The target is molybdenum cofactor guanylyltransferase from Advenella.

Target sequence: MTAISQPAQLAPREVTALILAGGQGRRLGGVDKGLVQLHDHPLVEYVLRALQPHVAHVLISANQHQEQYRQYGQVVADPPEFDGSQGPLAGLLAAAPHVTTPWLVAAGCDMPALPNDYVTHLYATLIAQGGQIAFAHAGARDHSICLLLHTHTLATLRAYLQGGRRAVLPWLESQQAVRVIFDHAQAFLNVNTPEELALAQASVTPL

Starting minibinder: MEQYNYAKELGVDDKQLKKIVKNRVKLYNSQKKVLLDAKGPELFADDIKIIEKNFIEFLKEVKLYLKELKQ

Predicted complex (target, then binder):
């Protein structure tokens, strides 16, 4: 399969999902954000609803509550050498050895409103430009952990992190990442507060 | 590092394909910069070889695609 003649649609067998659950989630009474209940289901199950039809394998980056997350996918923890290193790129680096597909799609565990065309819209925009990373933009905000990447781009990740950098957007820029516009401003809502949970209760379709 | 005009070297006339080649050259140069700017860049020599292989494979794909278009 060539970069010029890439298929119009990305086959699920070519894609691994990574759900990022490694943050310091205690905003809702100390409950891990991915396990917060929305319509009687954990937030992470809504993320899976959006991703599962498009992927062959699910990895979950989690440093806590690993038993609970194992029912949803293979759990990976941050590498020990990044002790004190915090952020989604450490989770991505930890996941990299377990990715057996050429493509990886990522999202946060607390994003219950991901659009139905999340994966397909990222991919279609990306291949039109010959790029290898795309990330979502909606509501005048970059959602930099909401990304689709070809695994060739992971070759620079360890070097980037070992240089002491952690910020996602500068790494994406160093990989010539494509910013992909999504029309719905609330599609990438993170549920971190009671107010955001209430918004999700009003707008997210129950499982 | 300077970017070569690989589209001209490959004889690409199509505007969209030229854009794709240009963007991939930018990607390669940026990836190389990340690795060369790393602390202890000699530790990433194999990673530099990997990105070079990937870029060379991309250039071969462009050449094959152009040959197929002439069919």
């Amino acid at each position: 399969m060539t970069a010029i003649s890439q298929p119009a649609q990305l086959a699920p067998r070519e894609v691994t999902a990574l759900i990022l659950a490694g943050g310091q989630g205690r905003r809702l009474g100390g409950v891990d954000k991915g396990l917060v209940q929305l319509h009687d289901h954990p937030l992470v199950e809504y993320v899976l609803r959006a991703l599962q039809p498009h992927v062959a394998h699910v990895l979950i980056s989690a440093n806590q509550h690993q038993e609970q997350y194992r029912q949803y996918g293979q759990v990976v923890a941050d590498p020990p050498e990044f002790d004190g290193s915090q952020g989604p790129l450490a989770g991505l680096l930890a996941a990299a050895p377990h990715v057996t597909t050429p493509w990886l799609v990522a999202a946060g565990c607390d994003m219950p409103a991901l659009p139905n065309d999340y994966v397909t819209h990222l991919y279609a925009t990306l291949i039109a430009q010959g790029g290898q990373i795309a990330f979502a933009h909606a509501g005048a905000r970059d959602h930099s952990i909401c990304l689709l990447l070809h695994t060739h781009t992971l070759a620079t990740l360890r070097a980037y992190l070992q240089g002491g950098r952690r910020a996602v957007l500068p790494w994406l820029e160093s990989q010539q990442a494509v910013r992909v516009i999504f029309d719905h401003a609330q599609a990438f809502l993170n549920v971190n507060t009671p107010e955001e949970l209430a918004l999700a209760q009003a707008s997210v379709t129950p499982l | 590092m300077e970017q070569y005009n690989y589209a001209k070297e490959l004889g690409v006339d199509d505007k969209q394909l030229k854009k794709i080649v240009k963007n991939r050259v930018k990607l390669y140069n940026s990836q190389k910069k990340v690795l060369l700017d790393a602390k202890g860049p000699e530790l990433f020599a194999d990673d530099i070889k990997i990105i070079e292989k990937n870029f060379i494979e991309f250039l071969k794909e462009v050449k094959l695609y152009l040959k197929e278009l002439k069919q």

None of these binders has been made or tested; all structures and outcomes are computed predictions.

## Trial 1

Binder Gln31 and Leu35 both touch target Thr156, and Gln31 hydrogen-bonds to target Gln175. What does changing glutamine 31 to isoleucine and leucine 35 to valine do to the strength of the complex?

Prediction: Weakens it greatly. No reliable binding position emerges. Isoleucine cannot make glutamine's hydrogen bond, which may contribute. The starting design remains the template, the best so far, on which the next trial builds.

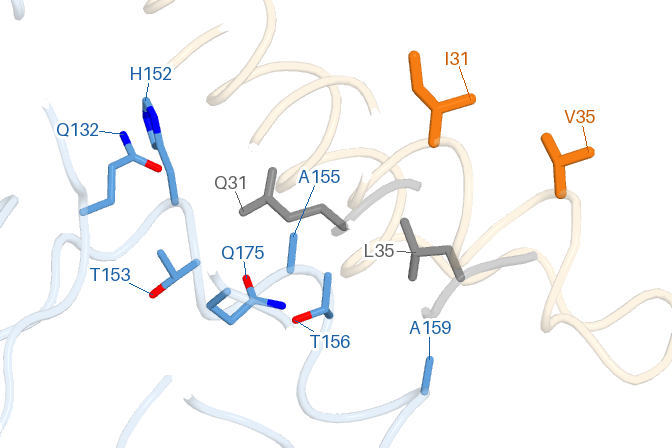
Glutamine 31 to isoleucine and leucine 35 to valine, overlaid on the earlier pose, with old side chains gray, new ones orange, and target residues, including Thr156 and Gln175, blue. The close-ups each come from a single predicted structure, whose polar contacts are dashed; the text counts only contacts that most of the models share.

## Trial 2

Binder Leu35 touches target Thr156, while binder Asn54 hydrogen-bonds to target His152. Would changing leucine 35 to isoleucine and asparagine 54 to histidine leave the binder binding any differently from the template?

Prediction: Yes, more strongly. Ile35 meets target Ala159, His54 rests against His152 without the hydrogen bond, and new bonds reach target Ser174 and Arg165. Better packing may outweigh the lost bond. Both changes enter the template.

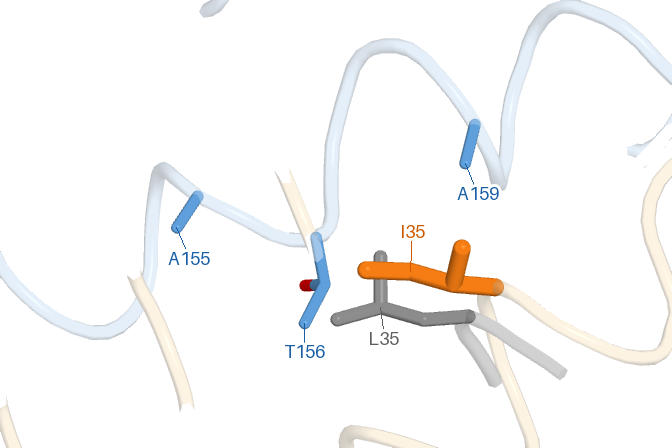
Leucine 35 to isoleucine, beside target Thr156 and Ala159.

## Trial 3

Binder Ala38, in a loop, touches target Ala159, and binder Tyr65 touches target Ile4. Up, down, or flat: how does changing alanine 38 to glutamate and tyrosine 65 to tryptophan affect binding?

Prediction: Far down. Glu38 bonds to the backbone of target Gly163, but Trp65 finds no lasting partner. A charge may be a poor replacement for alanine's small nonpolar contact.

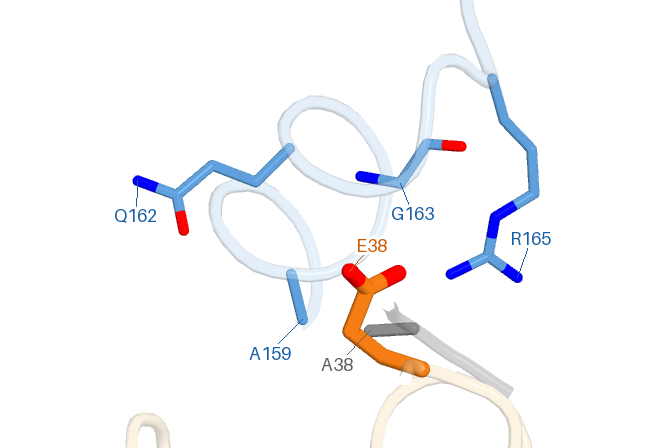
Alanine 38 to glutamate, near target Ala159 and Gly163.

## Trial 4

Binder Arg24 grazes target Gln132, and binder Ala38 sits against target Ala159. Is arginine 24 to histidine, with alanine 38 to glutamate, an upgrade?

Prediction: No, a large downgrade. The binder shifts, and both new side chains only brush the target. Two losses cast suspicion on Glu38, though neither isolates it.

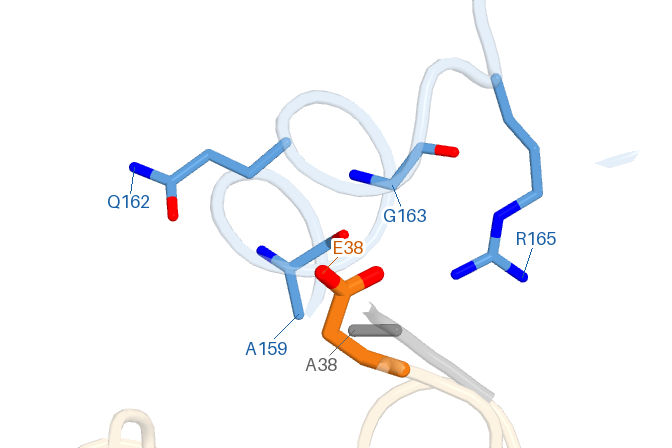
Alanine 38 to glutamate, near target Ala159, Gln162 and Arg165.

## Trial 5

Binder Leu10, Tyr28 and Pro41, one in each helix, have no consistent target contact. Quick sanity check on leucine 10 to lysine, tyrosine 28 to phenylalanine and proline 41 to alanine: gain, loss, or wash?

Prediction: Gain. The binder repositions and its first helix engages: Glu2 hydrogen-bonds to target Trp103, and Gln3 to the backbone of target Ile127. The changed residues remain out of contact, so their effect seems indirect. All three join the template.

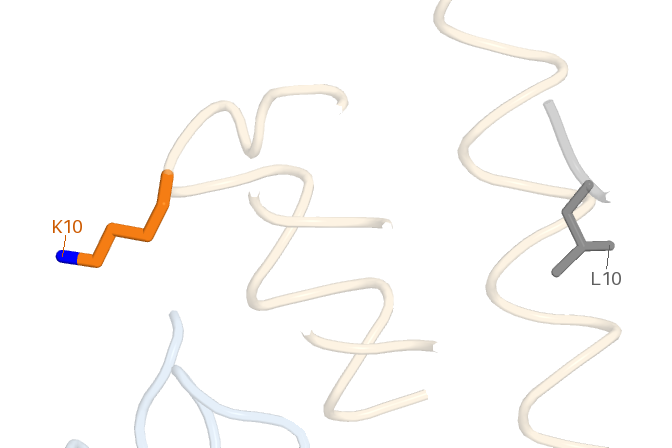
Leucine 10 to lysine, with the old binder overlaid on the new pose and no target residue nearby.

## Trial 6

Binder Glu2 bonds to target Trp103, binder Ile35 now touches target Thr156, and the binder's loop residue Gly11 has no partner. What happens to binding with glutamate 2 to aspartate, glycine 11 to lysine and isoleucine 35 to leucine?

Prediction: It likely drops sharply. Leu35 keeps Thr156, but Asp2 loses Trp103. A shorter side chain, or the loss of glycine's flexibility, may unseat the first helix.

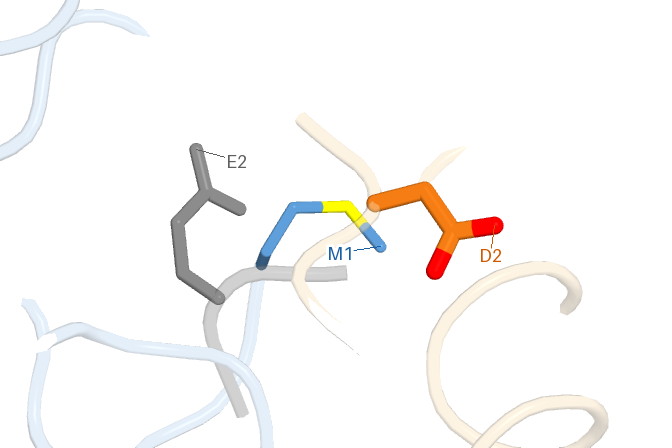
Glutamate 2 to aspartate near target Met1, with the old binder overlaid on the new pose.

## Trial 7

Binder Glu2 both packs against and bonds to target Trp103; binder Glu68, in the third helix, is out of contact. What does changing glutamate 2 to aspartate and glutamate 68 to aspartate do to the strength of the complex?

Prediction: Weakens it. Asp68 stays unengaged. Asp2 keeps the bond but loses the packing and lies near target Glu14, where like charges may repel.

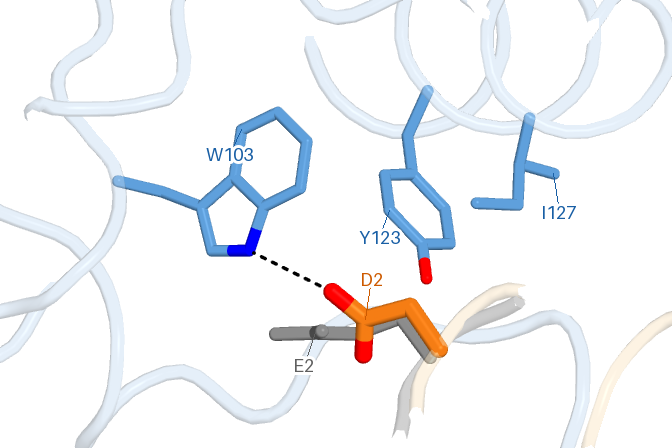
Glutamate 2 to aspartate, beside target Trp103, Tyr123 and Ile127.

## Trial 8

Binder Glu2 and Ile35 meet target Trp103 and Thr156 respectively, while Leu69, near the binder's end, has no partner. Would glutamate 2 to aspartate, isoleucine 35 to leucine and leucine 69 to lysine leave the binder binding any differently?

Prediction: Yes, much more weakly. Leu35 retains Thr156, but the binder moves, neither Asp2 nor Lys69 engages, and binder Gln3 leaves target Ile127. Losing the first helix's contacts is a plausible cause.

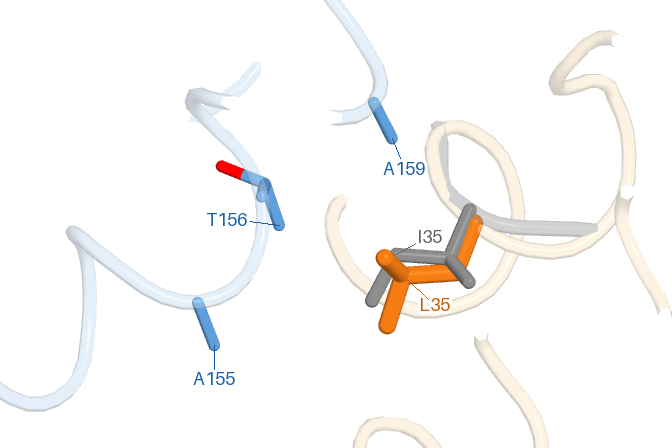
Isoleucine 35 to leucine, beside target Ala155, Thr156 and Ala159.

## Trial 9

The template still has Glu2 on target Trp103 and Ile35 on target Thr156. Up, down, or flat: how does changing just glutamate 2 to aspartate and isoleucine 35 to leucine affect binding?

Prediction: Down. Leu35 keeps Thr156 and Asp2 bonds to Trp103, though near the negative target Glu14. Binder Gln31 loses its bonds to target His152 and Gln175. This milder loss suggests that Lys11 and Lys69 each added harm in trials 6 and 8.

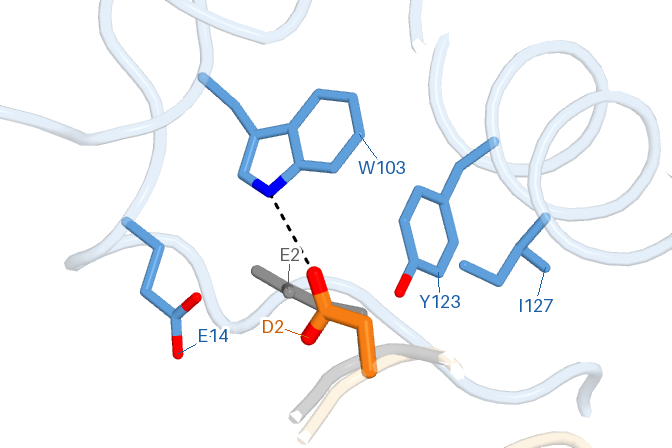
Glutamate 2 to aspartate, near target Glu14 and Trp103.

## Trial 10

Binder Glu9 touches target Pro7 and bonds to the backbone of target Ala8; binder Glu2 and Ile35 meet target Trp103 and Thr156. Is combining glutamate 2 to aspartate, glutamate 9 to serine and isoleucine 35 to leucine an upgrade?

Prediction: No, a large downgrade. The binder shifts, and Asp2 and Ser9 disengage while Leu35 stays on Thr156. Comparison with trial 9 implicates serine, probably too short to replace glutamate's contacts.

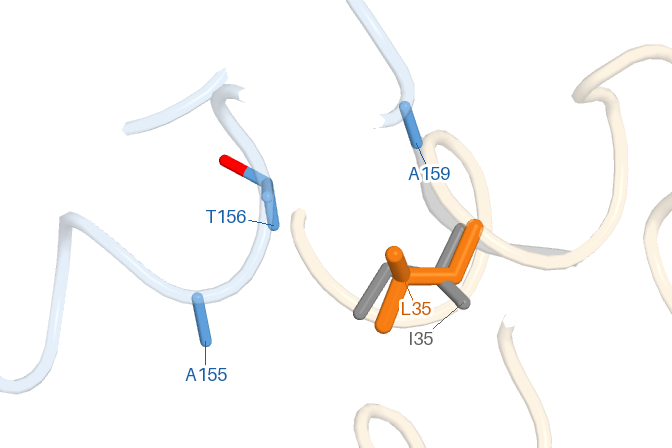
Isoleucine 35 to leucine, near target Thr156 and Ala159.

## Trial 11

Binder Glu2 and Gln3 hydrogen-bond to target Trp103 and Ile127 respectively. Quick check on glutamate 2 to lysine and glutamine 3 to lysine: gain, loss, or wash?

Prediction: Loss. Neither lysine settles on the target, and the shifted binder's Tyr6 leaves target Ala8, Ile127 and Ala128. Lysine's side chain cannot accept a hydrogen bond from tryptophan, which may be part of the reason.

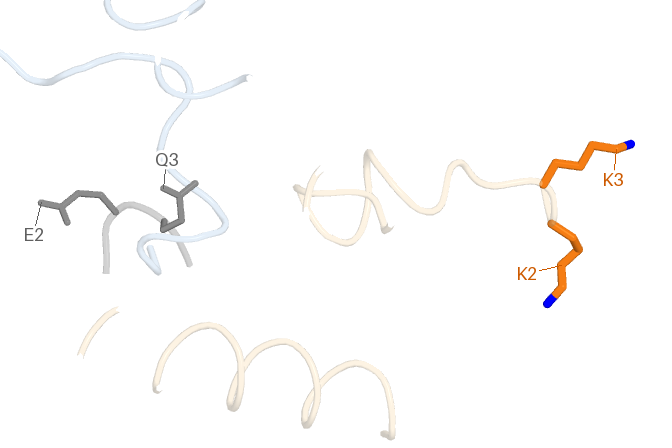
Glutamate 2 to lysine and glutamine 3 to lysine, with the old binder overlaid on the new pose and no target residue nearby.

## Trial 12

In the binder's first helix, Glu2 meets target Trp103 and Ala7 has no stable contact. What happens to binding with glutamate 2 to aspartate and alanine 7 to methionine?

Prediction: It likely goes up. Asp2 packs against Trp103 and bonds to both it and target Tyr123, despite target Glu14 nearby. Met7 stays off the target. Since earlier Asp2 variants lost ground, methionine may help seat the helix, though the contacts do not show how. Both changes enter the template.

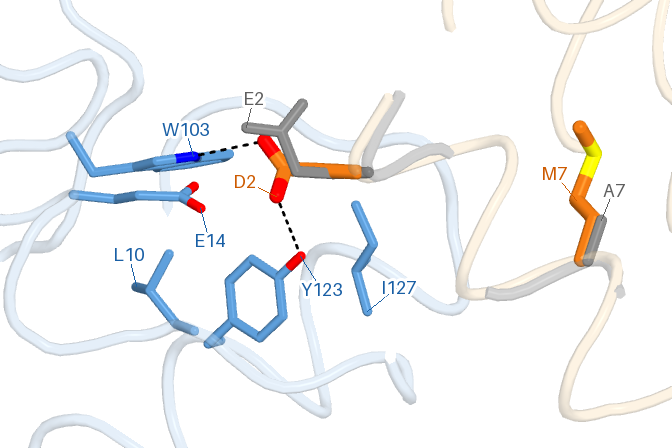
Glutamate 2 to aspartate and alanine 7 to methionine, with target Glu14, Trp103 and Tyr123.

## Trial 13

Binder Ile35 lies against target Thr156 and Ala159, and binder Ile51 against target Ala155. What does changing isoleucine 35 to histidine and isoleucine 51 to valine do to the strength of the complex?

Prediction: Weakens it greatly. His35 keeps both partners and bonds to the Ala155 backbone, but Val51 only skims the surface, and bonds to target Tyr123 and His152 disappear. This largely nonpolar stretch of target helix seems to prefer the isoleucines.

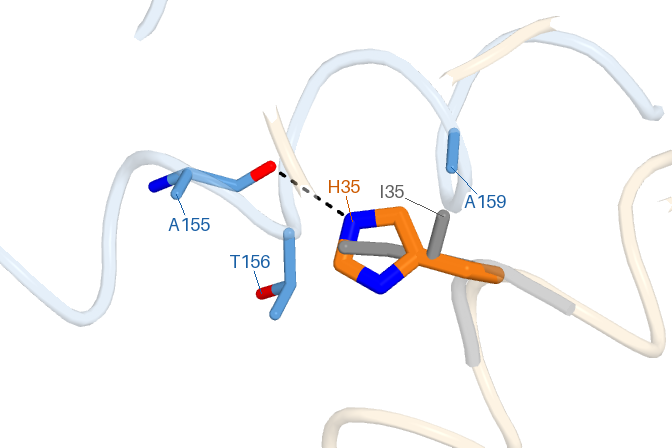
Isoleucine 35 to histidine, beside target Ala155, Thr156 and Ala159.

## Trial 14

Binder Asn5 grazes target Ala8, while binder Ile20 and Ala38 touch target Gly130 and Ala159 respectively. Would asparagine 5 to aspartate, isoleucine 20 to valine and alanine 38 to valine leave the binder binding any differently?

Prediction: No, essentially no differently. Asp5 disengages, but both valines preserve the old contacts, and Val38 adds target Gly163. Modest nonpolar swaps appear tolerated here. The template is unchanged.

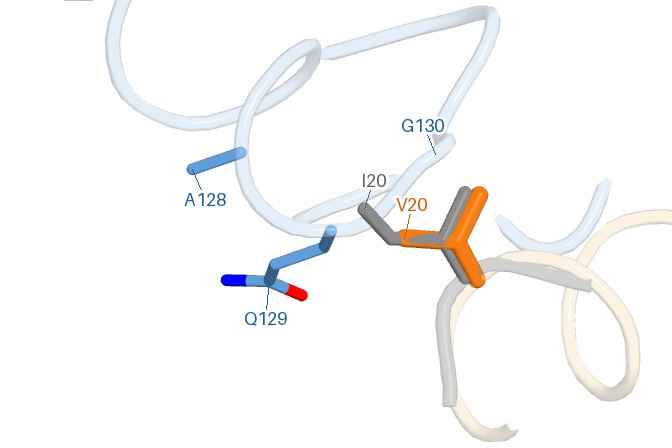
Isoleucine 20 to valine, near target Gln129 and Gly130.

## Trial 15

Binder Tyr6 rests on target Ile127 and Ala128, binder Leu43 brushes target Arg158, and binder Tyr4 has no partner. Up, down, or flat: how does changing tyrosine 4 to alanine, tyrosine 6 to proline and leucine 43 to valine affect binding?

Prediction: Far down. The Val43 backbone bonds to Arg158, but Ala4 and Pro6 are unengaged, and the shifted binder's Asp2 loses target Trp103 and Tyr123. Proline lacks a backbone NH and may disrupt the first helix.

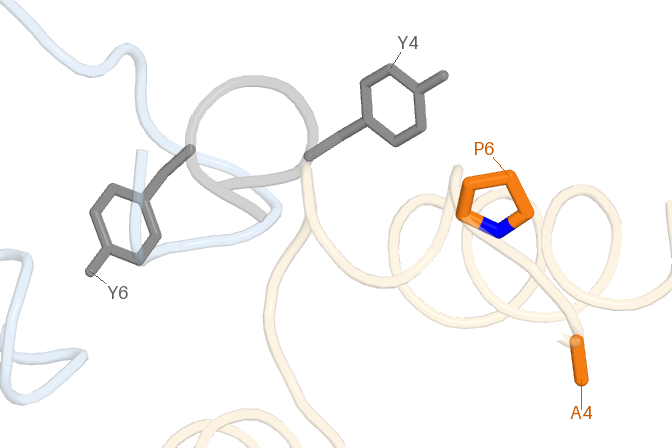
Tyrosine 6 to proline and tyrosine 4 to alanine, with the old binder overlaid on the new pose and no target residue nearby.

## Trial 16

Binder Gln3 bonds to target Ile127, binder Leu27 touches target Gln132, Gln175 and Gln176, and binder Ile50 touches target His152 and Ala155. Is combining glutamine 3 to serine, leucine 27 to phenylalanine and isoleucine 50 to serine an upgrade?

Prediction: No, a large downgrade. Phe27 additionally reaches target Ile133, His152 and Thr153, but Ser3 scarcely meets Ile127 and Ser50 loses contact. The serines may be too small, or the ring may crowd binder Gln31, which loses its bond to His152. The template stays.

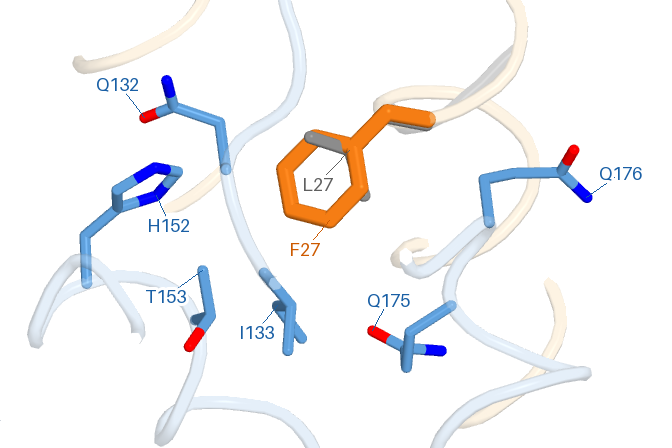
Leucine 27 to phenylalanine, among target Gln132, His152 and Gln175.

## The final design

The best design comes from trial 12 and is predicted to bind far better than the start. It carries Asp2, Met7, Lys10, Phe28, Ile35, Ala41 and His54.

Final sequence: MDQYNYMKEKGVDDKQLKKIVKNRVKLFNSQKKVILDAKGAELFADDIKIIEKHFIEFLKEVKLYLKELKQ

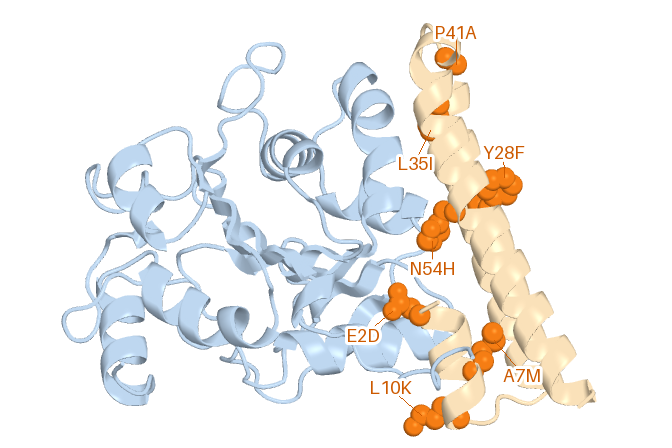
The final complex, with the target pale blue, the binder pale orange, and side chains that differ from the start as orange spheres.

## What this target wants

The predictions favor an engaged first helix: an acidic hydrogen-bond acceptor at binder position 2 for target Trp103, Gln3 and Tyr6 against target Ile127, and Glu9 reaching target Pro7 and Ala8. Aspartate at position 2 features in a gain only alongside Met7, so residues off the interface appear to matter too.

Along the binder's other helices, they favor nonpolar Ile35, Ile50 and Ile51 over target Ala155, Thr156 and Ala159, with polar Gln31 and His54 bonding to target His152. Small nonpolar alanine or valine suits binder position 38.

They disfavor binders with glutamate at 38, histidine at 35, proline at 6, serine at 3, 9 or 50, or lysine at 2, 3, 11 or 69, although most of these changes are never isolated from their companions.